A tryptophan on one of the target's helices is the most distinctive residue of this site, with leucines, an isoleucine and a proline nearby and a run of acidic side chains alongside. The target is a house-cleaning NTP pyrophosphatase, an enzyme that breaks down non-canonical nucleotides. All structures and outcomes below were computed, so they are plausible predictions that no experiment has verified.

Target sequence: MINELAKEIHQNNVKKGFYEDEKNIGEMLALIHSEVSEALEADRKGFYVPIENRIDWLNDLESDSEFKSDFTELVKDTFEDELADIMIRVMDLAAHKEINLEEHIKGKLRYNKMREYKHGKRY

Starting minibinder: HESEAERRRRRRRLEEQREYAERQIERIRARIRRLREEIREVLARMAGGGGGDDEEDEKLLPKLIKRLALFIIALISLERQLAEVMAELAELQ

Predicted starting complex, target first:
Amino acid sequence: MINELAKEIHQNNVKKGFYEDEKNIGEMLALIHSEVSEALEADRKGFYVPIENRIDWLNDLESDSEFKSDFTELVKDTFEDELADIMIRVMDLAAHKEINLEEHIKGKLRYNKMREYKHGKRY
Amino acid sequence: HESEAERRRRRRRLEEQREYAERQIERIRARIRRLREEIREVLARMAGGGGGDDEEDEKLLPKLIKRLALFIIALISLERQLAEVMAELAELQ
């Protein structure tokens, strides 16, 4: 379902005007890197979501204003939130460049299984 | 055993983690108090103590209880995290 999420993410970002100006790939990759750095900092400081097993309850809140308020207090800037930001930016980039990310992941997983077999035991 | 410099870095990191947990616990406790007060107000209106809209209050109450449960779960998790950090700080004495 990665391609479906990537399409939705990108369409929403286009509607919000994030692509009104031309974007270079270096800028987009730098933003992904910044989220990786934020994830590292969150982990170092112990900023973790305290409701990980109940994140679906938060996402099911009917009121957008209540959702925003509770997300801000419980999720925002945590390690898990930064991981989500990394994935969202990667998926947006993939959709922007019209990359079939799902198939690339499948191929890479297959390739890595072959490499690990030959890499782990030789003789 | 850690070197003296490694010990100081680990202590500083743990102190940052303690401060984060303490700030979040304070924020979460404040939210729990506000949700409990809101629930008490809804219950008082439903008991006929005021002229509230009982149908709206009956829909609102379960939503408030769900949000309260989320913040109580968060509080328990953060208190556990703080206890773990405090135990590690005690080891560095």

The binder met the target with two helices. Helix 1 made mostly polar contacts, while helix 2 lay along the target's P50, I51, W57, L58 and L74. Each candidate was made from the best design so far, called the parent, and compared with it.

## Candidate 1: I28A+L70V

Variant I28A+L70V was predicted to lower affinity. The binder's I28, on helix 1, had only grazed the target's E73 and L74, and alanine kept just a faint touch on E73. On helix 2, L70 had packed against the target's W57 and L58, whereas the shorter valine met I51 and W57 and no longer reached L58. Both mutations removed nonpolar bulk, which may have loosened the fit, but their effects could not be separated. The parent was kept.

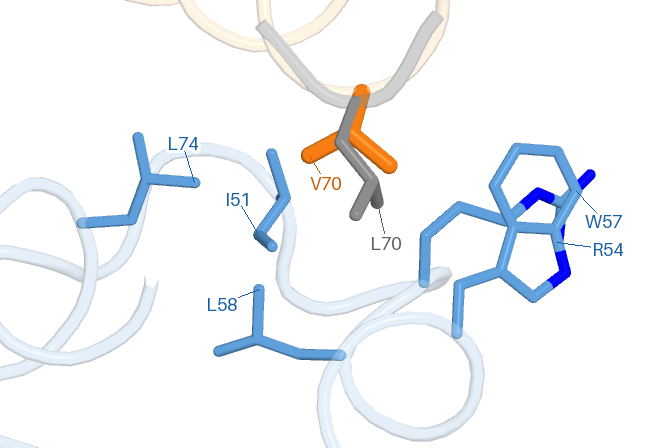
L70V beside the target's I51, W57 and L58, with the old side chain gray, the new one orange and target residues blue. Dashes in these pictures mark polar contacts in a single prediction; the description keeps to bonds found in a majority of the models.

## Candidate 2: R27K+R31K

Predicted binding after R27K+R31K was about the same. The binder's R27, on helix 1, had brushed the target's T72 and E73, and lysine brushed only E73. One turn along, R31 had hydrogen-bonded to the target's S69, formed salt bridges with D70 and E73, and packed on E73. K31 kept the bonds to S69 and D70 but let go of E73. Both positions stayed positive, which probably sufficed opposite this acidic surface. The pair was not adopted.

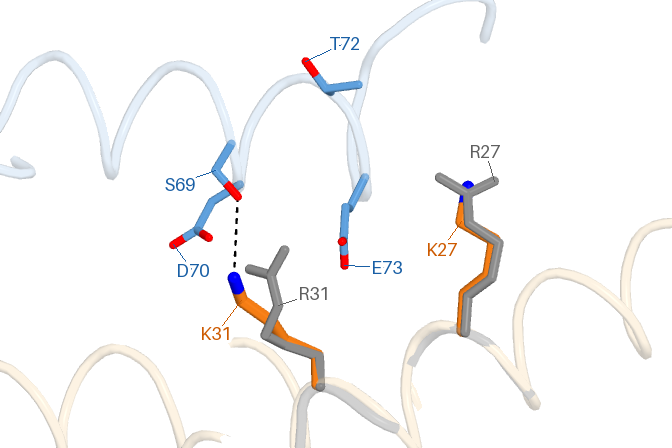
R27K+R31K near the target's S69, D70, T72 and E73.

## Candidate 3: I73W+A74F

The short version for I73W+A74F was a prediction of far worse binding. In the parent, helix 2 rested I73 on the target's I51 and A74 on its P50. With aromatic rings at both positions, the model could not place the binder reliably, so there were no new contacts to read. Alanine can make a contact only at close range, so crowding was a reasonable explanation, though either ring could have been responsible. Both mutations were dropped.

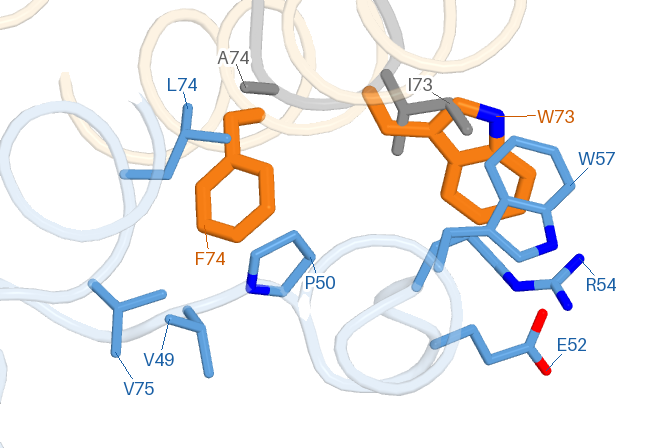
I73W+A74F among the target's P50, W57 and L74.

## Candidate 4: K59R

Grafting K59R onto the parent left its modelled grip on the target essentially unchanged. Neither lysine nor arginine held a steady target contact from this position on helix 2. An exchange that preserved the charge and touched nothing had little means of affecting the interface, and the parent stayed.

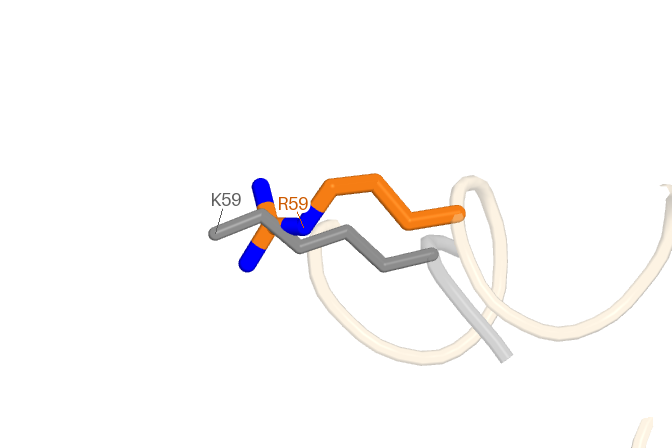
K59R, with no target residue close enough to be drawn.

## Candidate 5: R67Q

As for R67Q, the binder was predicted to bind much more weakly. R67, on helix 2, had packed against the target's L61 and E66 while forming salt bridges with E66 and D70. Glutamine managed only a hydrogen bond to D70. Elsewhere, the binder's R31 lost its hydrogen bond to the target's S69, and F71 lost its packing on the target's E73.

Arginine combines a long stalk that can pack with a charged tip that can span neighboring acids. Glutamine is shorter and neutral, and the losses beyond position 67 suggested that the arginine had also steadied its surroundings. R67 was retained.

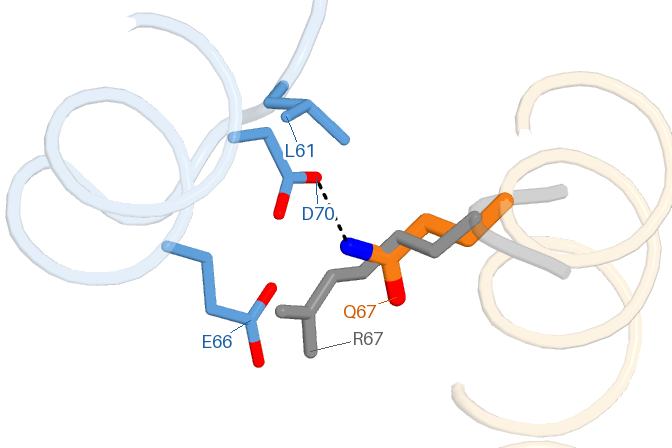
R67Q with the target's L61, E66 and D70.

## Candidate 6: R31K

Set against the parent, R31K alone was computed to bind equivalently. As in candidate 2, this helix 1 lysine kept the hydrogen bond to the target's S69 and the salt bridge to D70, while giving up arginine's contacts with E73. Those contacts therefore appeared dispensable. The parent did not change.

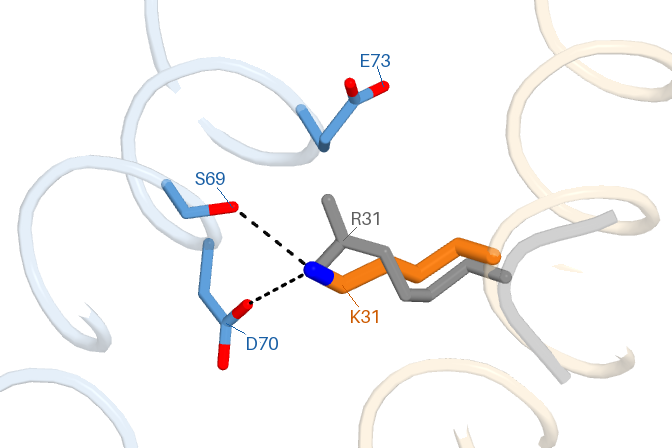
R31K facing the target's S69, D70 and E73.

## Candidate 7: A74P

Variant A74P was predicted to lower affinity sharply. The binder's A74 had packed on the target's P50, and with proline there the model found no dependable bound arrangement. Proline lacks the backbone hydrogen that a helix needs for its bonding pattern, so it may have bent helix 2 in the middle of the binding face. Together with candidate 3, this suggested a position that needed both a compact side chain and a regular helix. Alanine stayed.

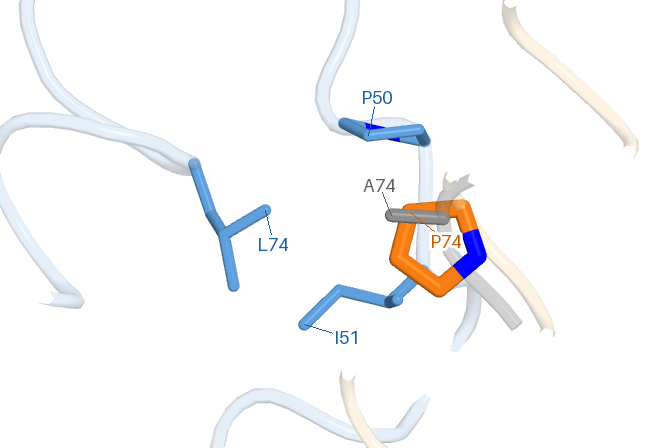
A74P next to the target's P50, I51 and L74.

## Candidate 8: E16W+L70V

Predicted binding after E16W+L70V was greatly reduced. The binder's E16, on helix 1, had formed a salt bridge with the target's R44, which tryptophan traded for packing on K45. V70 again met the target's I51 and W57, missing the L58 that leucine had reached. The drop exceeded that of candidate 1, hinting that E16W added a cost, but neither mutation was tested alone. The pair was discarded.

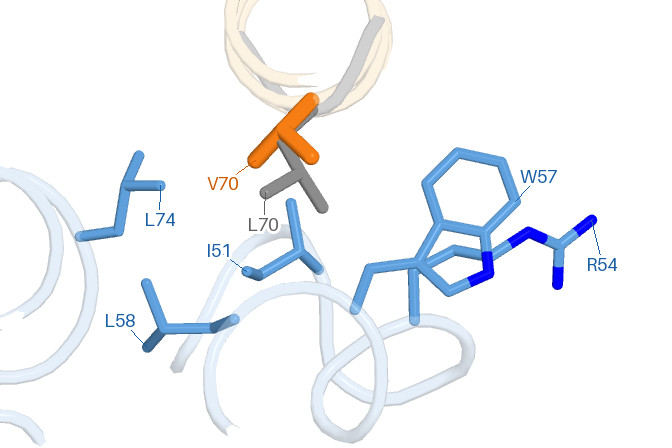
L70V with the target's I51, R54, W57, L58 and L74.

## Candidate 9: R31Y

The short version for R31Y was no expected change in binding. In place of arginine's salt bridges, this helix 1 tyrosine hydrogen-bonded to the target's S69 and D70, and it still packed on E73. Elsewhere, the binder's E16 came close to the like-charged E41 of the target. Arginine, lysine and tyrosine had now performed alike at position 31, which suggested that a long hydrogen-bond donor was enough, with or without a charge. R31Y was not carried forward.

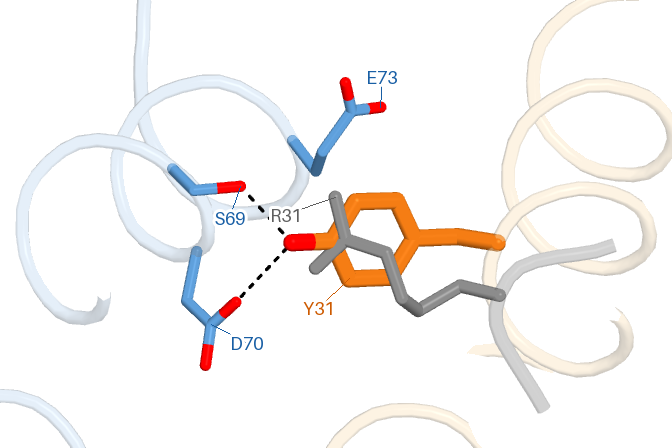
R31Y opposite the target's S69, D70 and E73.

## Candidate 10: K63Q

Grafting K63Q onto the parent improved its predicted grip on the target. K63, on helix 2, had formed a salt bridge with the target's loop residue E62. Glutamine instead packed against E62 and hydrogen-bonded to its backbone.

An exposed salt bridge between flexible side chains often contributes little, because water competes for both partners. A bond to the backbone can fix the geometry more closely, which may explain the gain. K63Q became part of the parent.

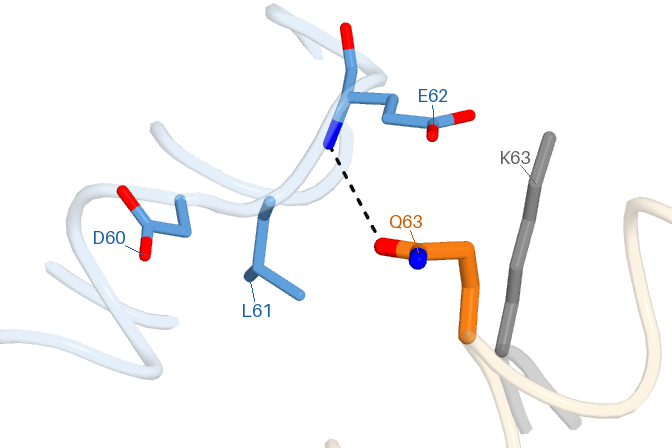
K63Q beside the target's D60, L61 and E62.

## Candidate 11: K66E

As for K66E, the binder ended up with weaker predicted binding. K66, on helix 2, had packed on the target's W57, which glutamate scarcely reached. The binder's Q63 also shifted its hydrogen bond from the backbone of the target's E62 to that residue's side chain. Lysine's long aliphatic stretch suits the face of an aromatic ring, whereas glutamate is shorter and brought a negative charge to an already acidic region. Either difference could have mattered, and K66 was kept.

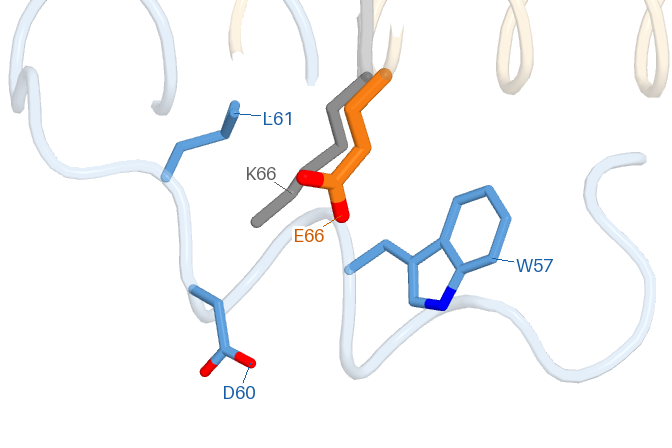
K66E near the target's W57, D60 and L61.

## Candidate 12: K66A+F71D

Set against the parent, K66A+F71D was computed to bind far worse. On helix 2, K66 had covered the target's W57, and F71 had packed against its D70, E73 and L74. The variant could not be positioned on the target with confidence. Alanine was presumably too short to reach W57, and aspartate would have replaced a large nonpolar ring with an acid facing other acids. The loss could not be assigned to one mutation, and neither was kept.

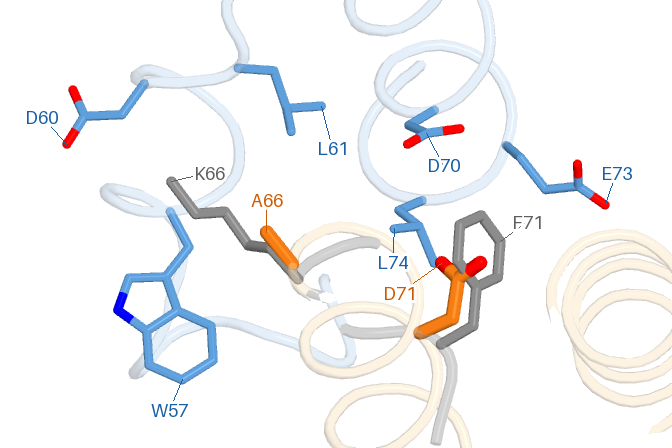
K66A+F71D laid onto the earlier design's pose, near the target's W57, D70, E73 and L74.

## Candidate 13: Q24R+R31K

Variant Q24R+R31K was predicted to enhance affinity. The binder's Q24, on helix 1, had made only glancing contact with the target's E73. Arginine reached further, packing on the target's F47 and P50 and hydrogen-bonding to the backbones of Y48 and L74. K31 again held S69 and D70 without E73.

Other helix 1 contacts changed too. R13 stopped packing on the target's R44, Y20 moved from G46 and F47 to K45, and E16 drew near the like-charged E41. Since R31K alone had been neutral in an earlier parent, Q24R was the probable source of the gain, perhaps because its tip anchored to backbone carbonyls while its stalk packed. Both mutations entered the parent.

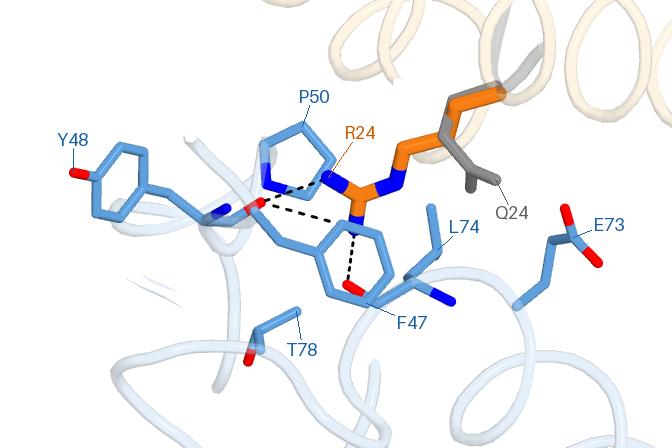
Q24R among the target's F47, Y48, P50 and L74.

## Candidate 14: Y20D

Predicted binding after Y20D was more or less unchanged. The binder's Y20, on helix 1, had packed on the target's K45, while aspartate only skimmed it and formed no salt bridge. That a whole aromatic ring could go with so little effect suggested that this contact was peripheral in the current parent. Tyrosine remained.

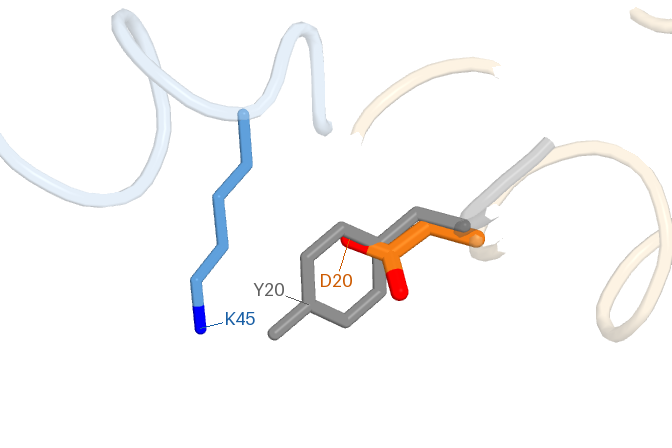
Y20D next to the target's K45.

## Candidate 15: R29K

The short version for R29K was that predicted binding held level. This helix 1 position made no lasting contact with the target as either arginine or lysine, and its charge was conserved. The mutation was set aside.

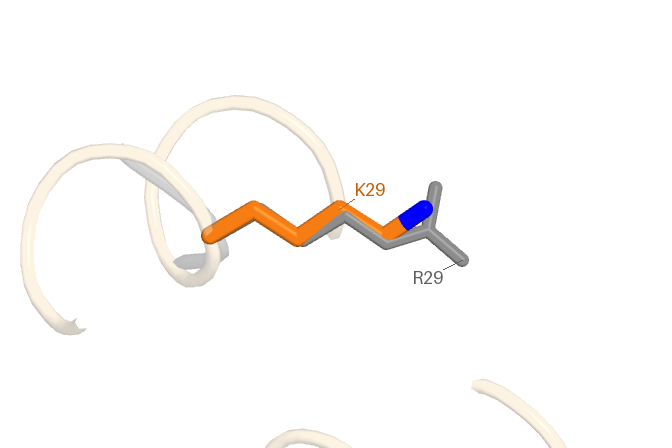
R29K, with no target residue within drawing distance.

## Candidate 16: A69I

Grafting A69I onto the parent left its computed grip about the same. The binder's A69, on helix 2, had lightly touched the target's W57, and isoleucine packed against it properly. The contacts did not explain why the added packing brought no benefit. The parent kept its alanine.

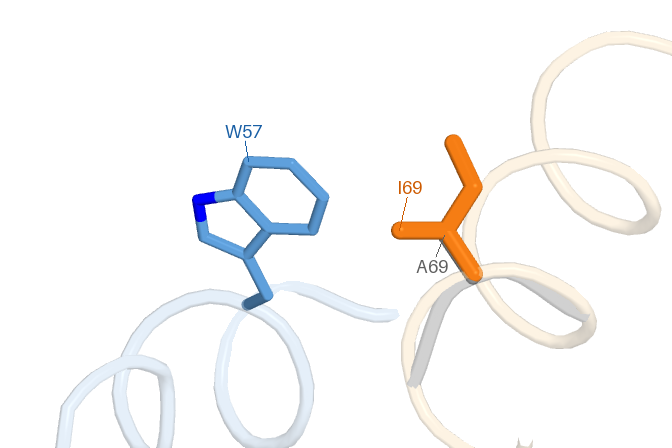
A69I against the target's W57.

## Candidate 17: K59R

As for K59R, now made in the updated parent, the binder was expected to bind about as well as before. K59 still had no steady partner, but this time arginine reached from helix 2 to form a salt bridge with the target's E62. As with candidate 10, the result suggested that a charge pair with E62 was worth little. The mutation was not adopted.

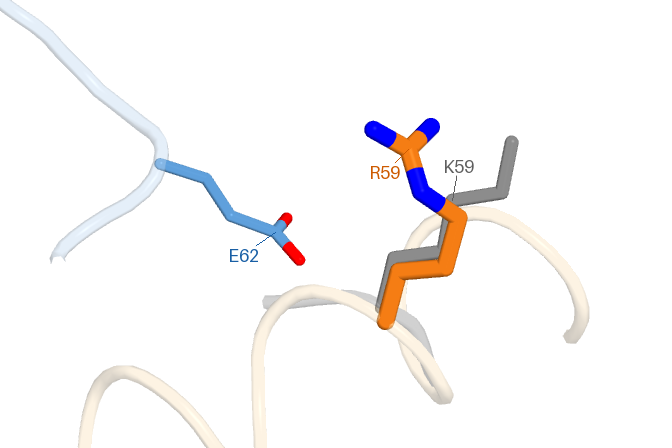
K59R with the target's E62.

## The resulting design

The best design carried Q24R+R31K+K63Q. It was predicted to bind far better than the starting minibinder, and its interface was modelled with confidence.

Final sequence: HESEAERRRRRRRLEEQREYAERRIERIRAKIRRLREEIREVLARMAGGGGGDDEEDEKLLPQLIKRLALFIIALISLERQLAEVMAELAELQ

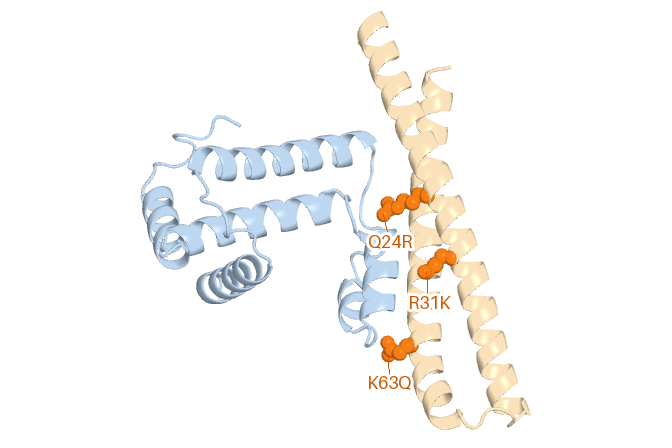
The final complex, with the target pale blue, the binder pale orange and the side chains that differ from the start as orange spheres.

## What the target wants

The predictions favored an intact helix 2 as the core of the interface. It needed an arginine at 67 spanning the target's E66 and D70, and did better with lysine than glutamate at 66, against W57. Alanine suited position 74, against the target's P50. The binder's L70, F71 and I73 supplied nonpolar packing on the target's I51, W57, L58 and L74 and appeared worth keeping, although they were changed only in pairs with other mutations.

The predicted gains came with side chains that both packed and hydrogen-bonded to the target's backbone: glutamine at 63 on E62, and most likely arginine at 24 on Y48 and L74. Position 31 accepted any of the long hydrogen-bond donors tried, while the changes at 20, 27, 29, 59 and 69 made little difference.

The predictions argued against proline at 74, aromatic rings at both 73 and 74, trimming the nonpolar face, and placing acids at 66 or 71 near the target's own. They also gave no reason to value a contact merely for being new, since neither extra packing on W57 nor an added salt bridge to E62 improved modelled binding.